Client: How does this starting minibinder sit on its target, a DUF2007 domain-containing protein from Chitinophaga?

Starting design: MSEAERLRQALLEILRRTLRFLQRGQRRFIDFFMANIGRAGAADKARFRKYNQTISEFIASITRRIRKLEAM

Target, possibly one domain of the protein: MEKGWIKVYETRDPFKAEIVKGMLIENGIEAVIVNKQDSSFTQMIPGLDEVYVQEVNETLAKQLVAEGNPTNEG

Consultant: It lays two helices against a largely helical surface. On binder helix 1, T18, F21 and L22 gather around target M23, while L11 and I14 reach target Q63 and L60. On helix 2, Y51 covers target F15 and I19, and F58 nestles among target K16, I19, V20, M23, G68 and P70. All structures and outcomes here are computed predictions, not laboratory measurements.

Client: The first step mutates the binder with R47K+I55E. R47 rests on target F15, and I55 on target I19. What happens?

Consultant: The pair is predicted to be harmful. K47 only grazes F15, E55 still meets I19, and binder K50 loses its salt bridge to target D13. A charge against hydrophobic I19 may be costly, though either mutation could be responsible.

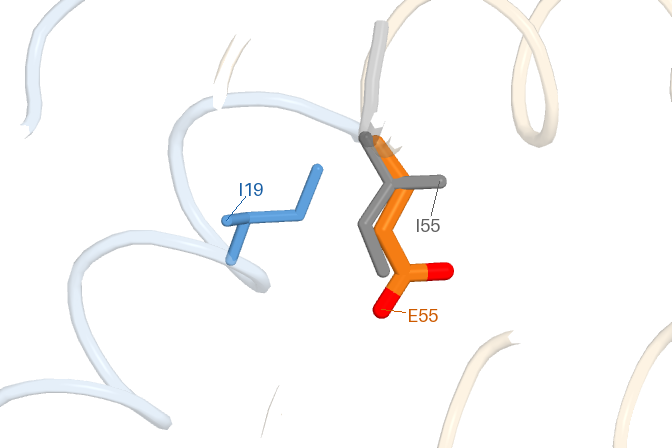
I55E beside target I19, with the old side chain gray, the new one orange and target residues blue. Each close-up shows one of several predicted models, with close polar atoms joined by dashes; only those that persist from model to model count as bonds in the text.

Client: What about T18G+R47H? T18 touches target M23 and L64 and hydrogen-bonds to N27, while R47 lies on target F15.

Consultant: This is expected to hurt. G18 hardly reaches M23 or N27. H47 keeps F15, and binder I14 and R17 gain some packing, but the K50 salt bridge goes. Losing threonine's packing and hydroxyl plausibly contributes.

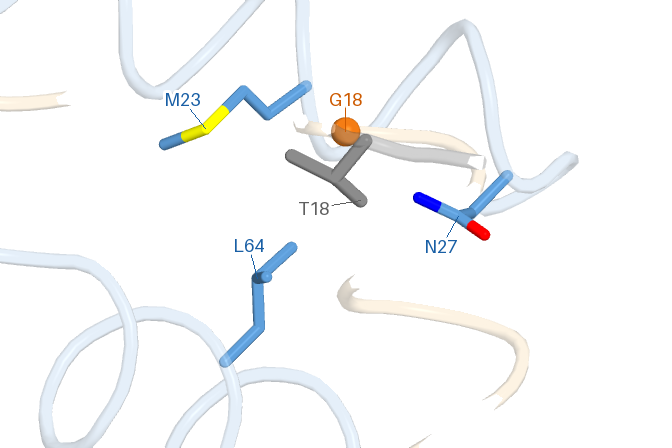
T18G near target M23, N27 and L64.

Client: And I14N, where isoleucine leans on target L60?

Consultant: It is predicted to be harmful. N14 contacts target N27 instead, probably because a polar amide is a poor partner for leucine.

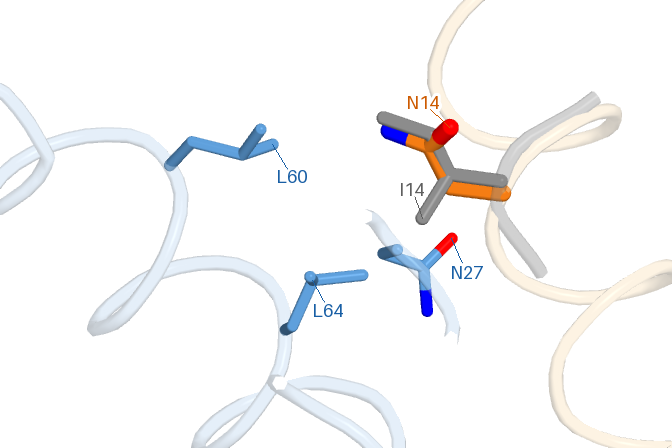
I14N with target N27, L60 and L64.

Client: How does F58W fare? That phenylalanine spans the target from K16, I19, V20 and M23 to G68 and P70.

Consultant: It is expected to hurt badly. The binder can no longer be placed reliably, which suggests that the site cannot accommodate the larger ring system.

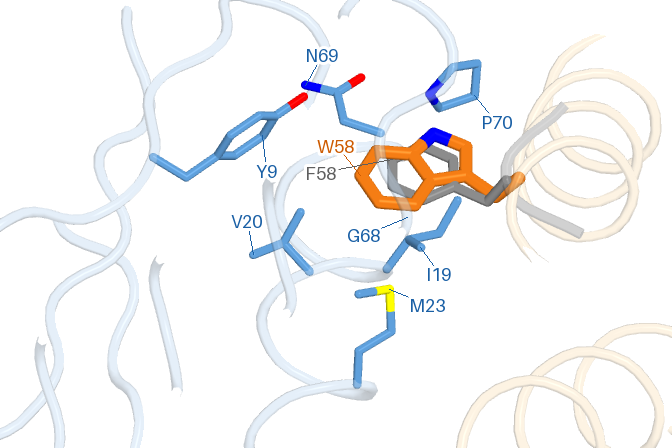
F58W among target I19, V20, M23, G68 and P70.

Client: Next is I14F+F21W. I14 touches target L60, and F21 lies across target G22, M23 and E26.

Consultant: Together they are predicted to be very harmful. F14 shifts to target N27 and L64, W21 keeps the old partners, and binder L22 loses M23. Extra bulk may disturb the fit, but the contacts hardly explain so large a drop.

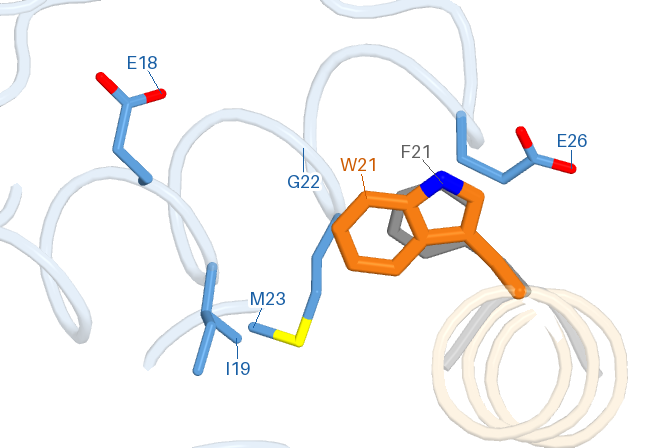
F21W against target G22, M23 and E26.

Client: What does I55T do? The isoleucine sits against target I19.

Consultant: That mutation is expected to hurt. T55 only brushes I19, and binder Y51 loses its contact there. The smaller, more polar threonine probably covers this hydrophobic spot less well.

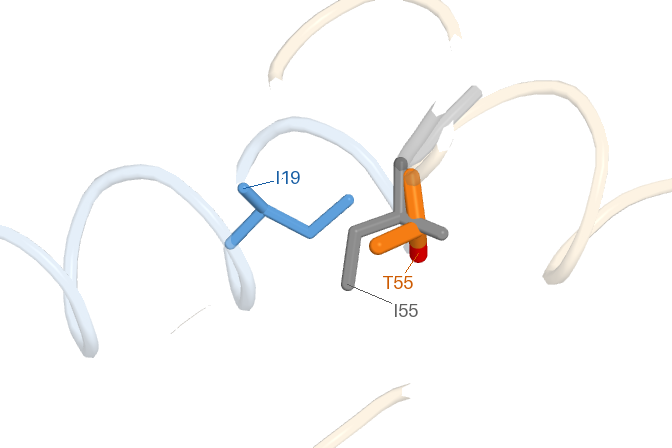
I55T beside target I19.

Client: And R47M+R65T? R47 lies on target F15, while R65 rests against target E67 and forms a salt bridge with it.

Consultant: This step is predicted to be helpful, and it replaces the starting design as the running best. M47 keeps F15, and T65 touches E67 without the salt bridge. Uncharged methionine may suit the aromatic ring better, but neither mutation is tested alone.

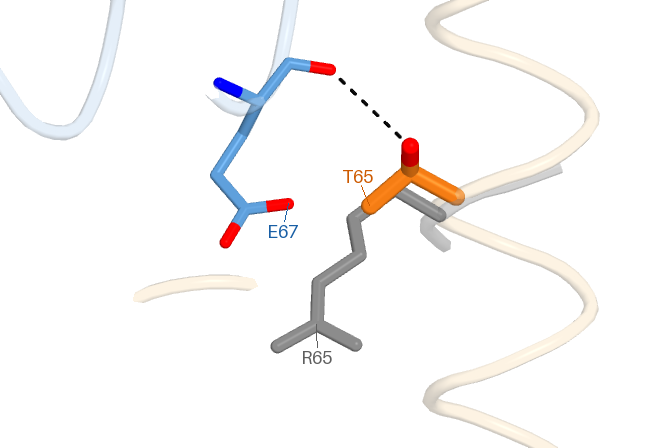
R65T beside target E67.

Client: On that background, what about L11F+I14W? L11 contacts target Q63, and I14 target L60.

Consultant: They are expected to hurt severely. No dependable binding arrangement emerges, perhaps because the aromatic rings crowd the target helix.

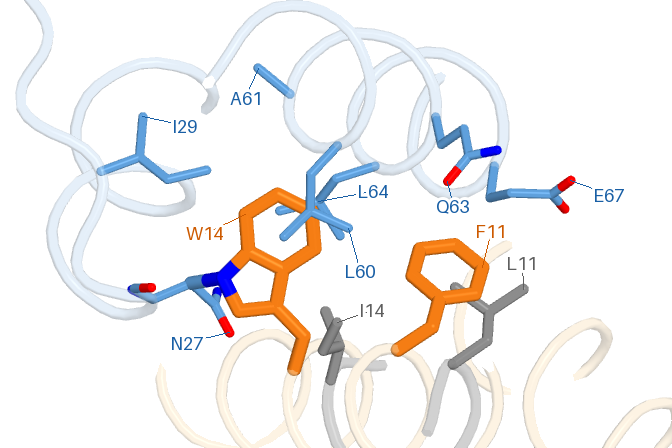
L11F+I14W near target L60, Q63, L64 and E67.

Client: Then T18M? Here threonine touches target M23 and hydrogen-bonds to N27.

Consultant: It is predicted to be very harmful, and the binder's placement becomes uncertain. Methionine is longer and lacks the hydroxyl, so it probably fits poorly while giving up the hydrogen bond.

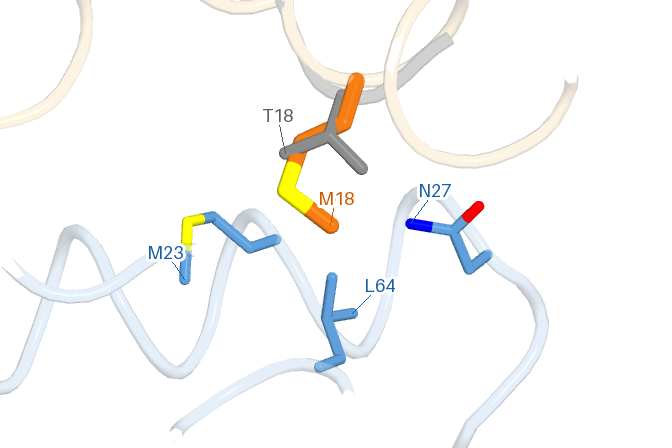
T18M, laid onto the earlier design's pose, with target M23, N27 and L64.

Client: How about L11N+I14N, at the positions touching target Q63 and L60?

Consultant: The pair is expected to hurt greatly, with no trustworthy pose left to inspect. I14N is already unfavorable in the starting design, and removing another hydrophobic side chain may loosen helix 1 further.

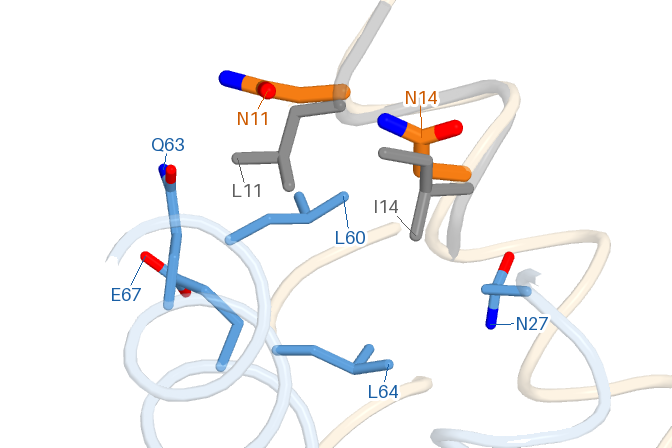
L11N+I14N, overlaid on the earlier design's pose, with target L60, Q63, L64 and E67.

Client: What of Y51W+E57Y? Y51 covers target F15 and I19, and E57 meets target P70.

Consultant: That combination is predicted to be harmful. W51 keeps F15 but loses I19, and Y57 stays on P70. The added bulk finds no new partners, though the cause of the decline is unclear.

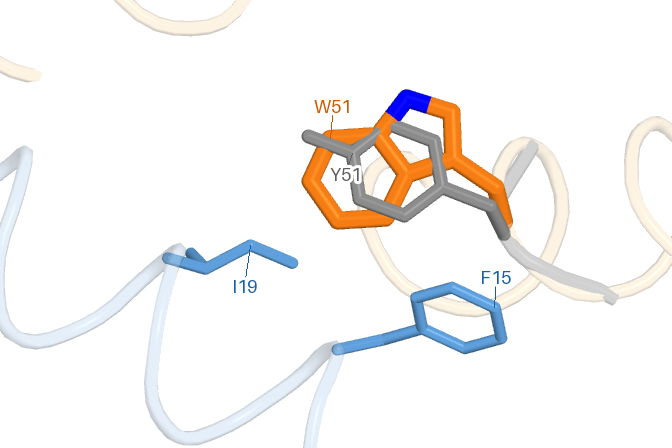
Y51W with target F15 and I19.

Client: And Y51K, replacing the same tyrosine on target F15 and I19?

Consultant: It is expected to help, and it joins R47M+R65T in the running best. K51 touches only F15, which binder I55 now reaches too. Binder M47 and K50 leave F15, and T54 leaves I19. Lysine's flexible carbon chain may let the helix settle differently against the ring, but the contacts alone don't explain the gain.

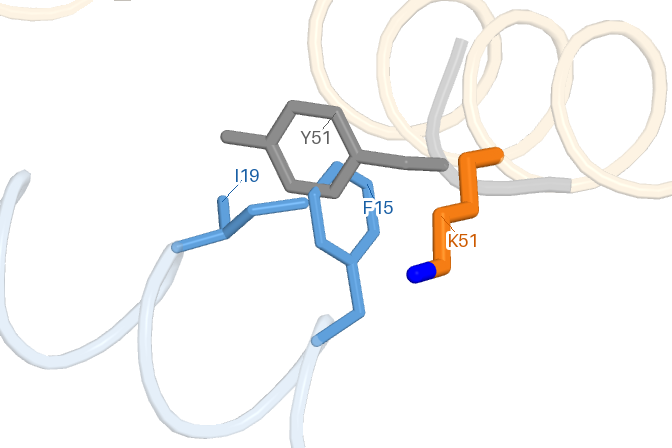
Y51K with target F15 and I19.

Client: Next comes L11H+T65R. L11 lies against target Q63, and T65 now both touches and hydrogen-bonds to target E67.

Consultant: These are predicted to be helpful, and both carry forward into the running best. H11 hydrogen-bonds to Q63 and E67, and the restored R65 regains its salt bridge to E67. Both plausibly suit this polar patch, so the credit can't be divided.

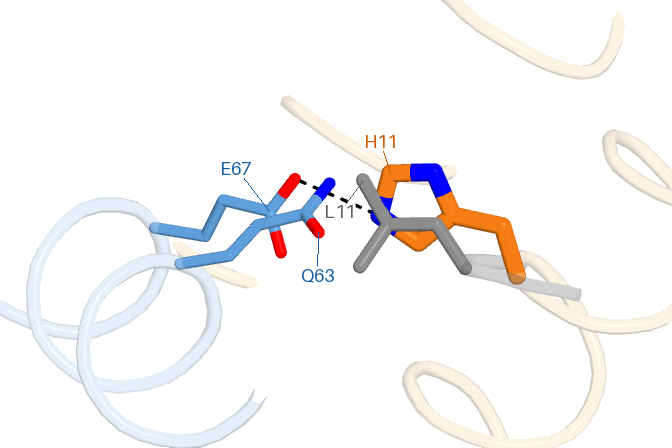
L11H with target Q63 and E67.

Client: What about R24K+E57Q? R24 forms a salt bridge with target E26, and E57 rests on target P70.

Consultant: The step is predicted to be harmless, with about the same result, so the running best stays. K24 makes no lasting target contact, while Q57 keeps P70. Neither that salt bridge nor the charge at 57 appears essential.

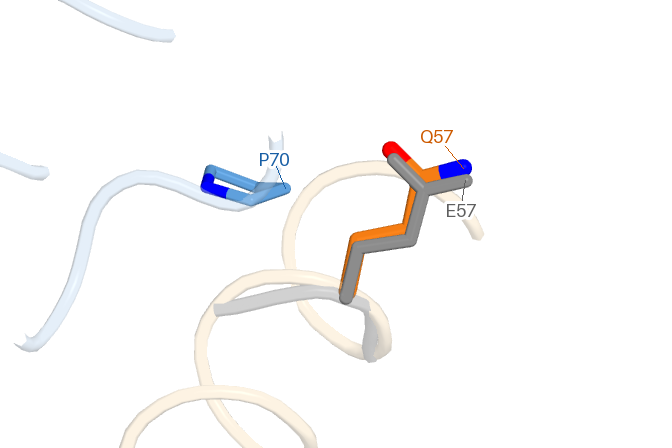
E57Q beside target P70.

Client: And F21S+F58V? F21 covers target G22, M23 and E26, while F58 touches target K16, I19, V20, M23 and G68 through P70.

Consultant: This is expected to hurt a great deal, and the complex has no convincing arrangement. Small side chains probably leave the hydrophobic surface around M23 poorly covered.

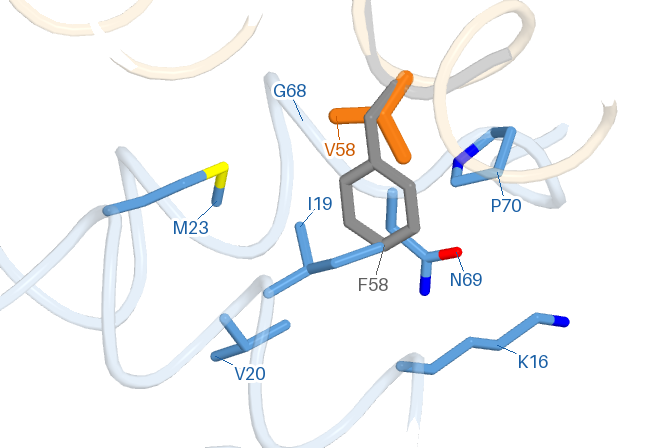
F58V, laid onto the earlier design's pose, among target I19, V20, M23 and P70.

Client: How does T18W+K51Y do? T18 contacts target M23 and L64 and hydrogen-bonds to N27, and K51 touches target F15.

Consultant: It is predicted to be very harmful. W18 keeps M23 and L64, reaches target E67 and G68, and hydrogen-bonds to the L64 backbone instead of N27. Y51 regains target I19, and other contacts appear. However, binder H11 loses its bond to target Q63, I14 leaves target L60, and R17 leaves target E26. Tryptophan may push helix 1 out of place, and undoing Y51K may add to the cost.

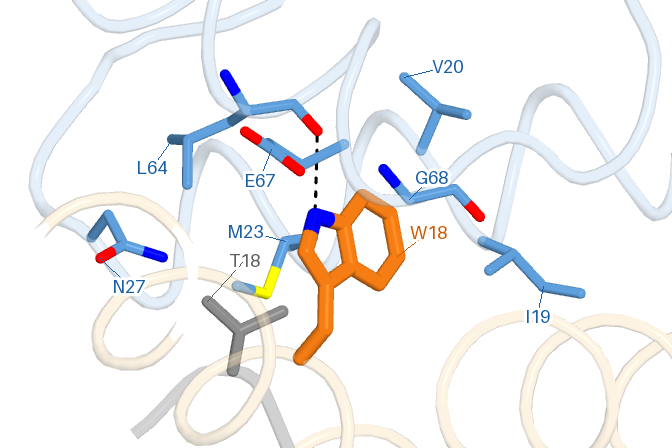
T18W among target M23, N27, L64, E67 and G68.

Client: What about F21L+K51Q? F21 sits over target G22, M23 and E26, and K51 against target F15.

Consultant: They are expected to hurt sharply, leaving the binder without a reliable position. Leucine may not replace a flat ring over the surface that glycine leaves open, though Q51 could also contribute.

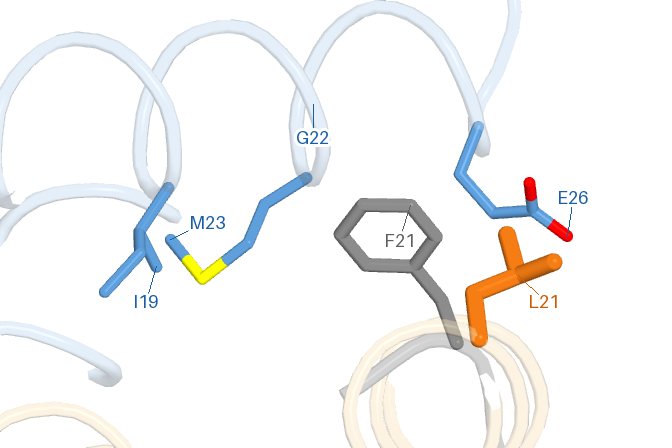
F21L, overlaid on the earlier design's pose, with target G22, M23 and E26.

Client: And R17Y+I55W? R17 lies along target E26 and N27, and I55 touches target F15.

Consultant: The pair is predicted to be harmful. Y17 touches and hydrogen-bonds to E26 but leaves N27, and W55 spans target F15 and I19. Binder H11 and F29 gain packing, while T18 loses target L64. The larger rings may shift the fit in a way that the new contacts don't repay.

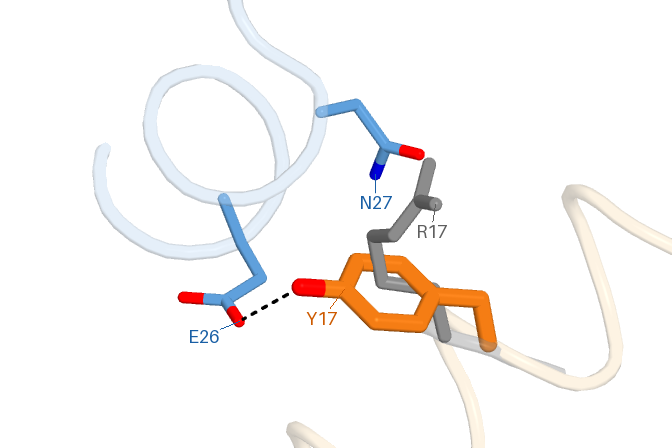
R17Y beside target E26 and N27.

Client: Which design comes out best overall?

Consultant: The one carrying L11H+R47M+Y51K, with position 65 back to arginine. It is predicted to be far better than the start, and its interface is modelled with confidence.

Final design: MSEAERLRQAHLEILRRTLRFLQRGQRRFIDFFMANIGRAGAADKAMFRKKNQTISEFIASITRRIRKLEAM

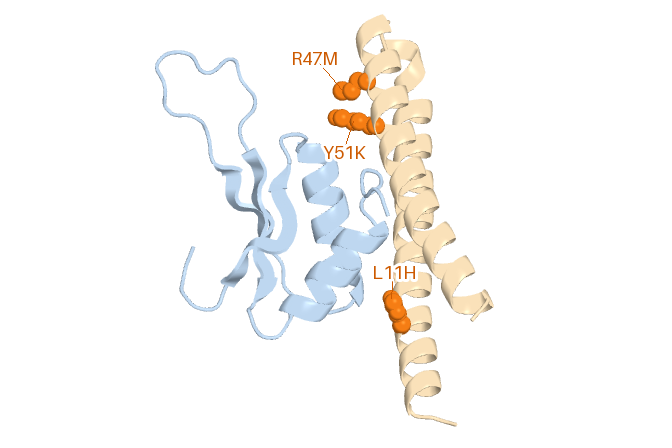
The final complex, with the target pale blue, the binder pale orange and side chains that differ from the start as orange spheres.

Client: So what does this target want from a binder?

Consultant: The predictions favor a closely fitted core around target M23: phenylalanine at binder positions 21 and 58, and threonine at 18, small and able to hydrogen-bond to target N27. They also favor isoleucine at 14, against target L60, and at 55, near target F15 and I19. The evidence at 21 comes only from paired mutations.

Around that core, they favor lysine over tyrosine at binder position 51, and polar partners for target Q63 and E67, as H11 and R65 together provide. M47 arrives in a favorable pair but ends up off the interface, while positions 24 and 57 appear to tolerate conservative changes.

The predictions argue against enlarging the side chains at 14, 18, 21 or 58, shrinking the core residues, or putting polar ones at 14 or 55. Bulky residues can add contacts and still lower predicted binding, so fit appears to matter more than coverage.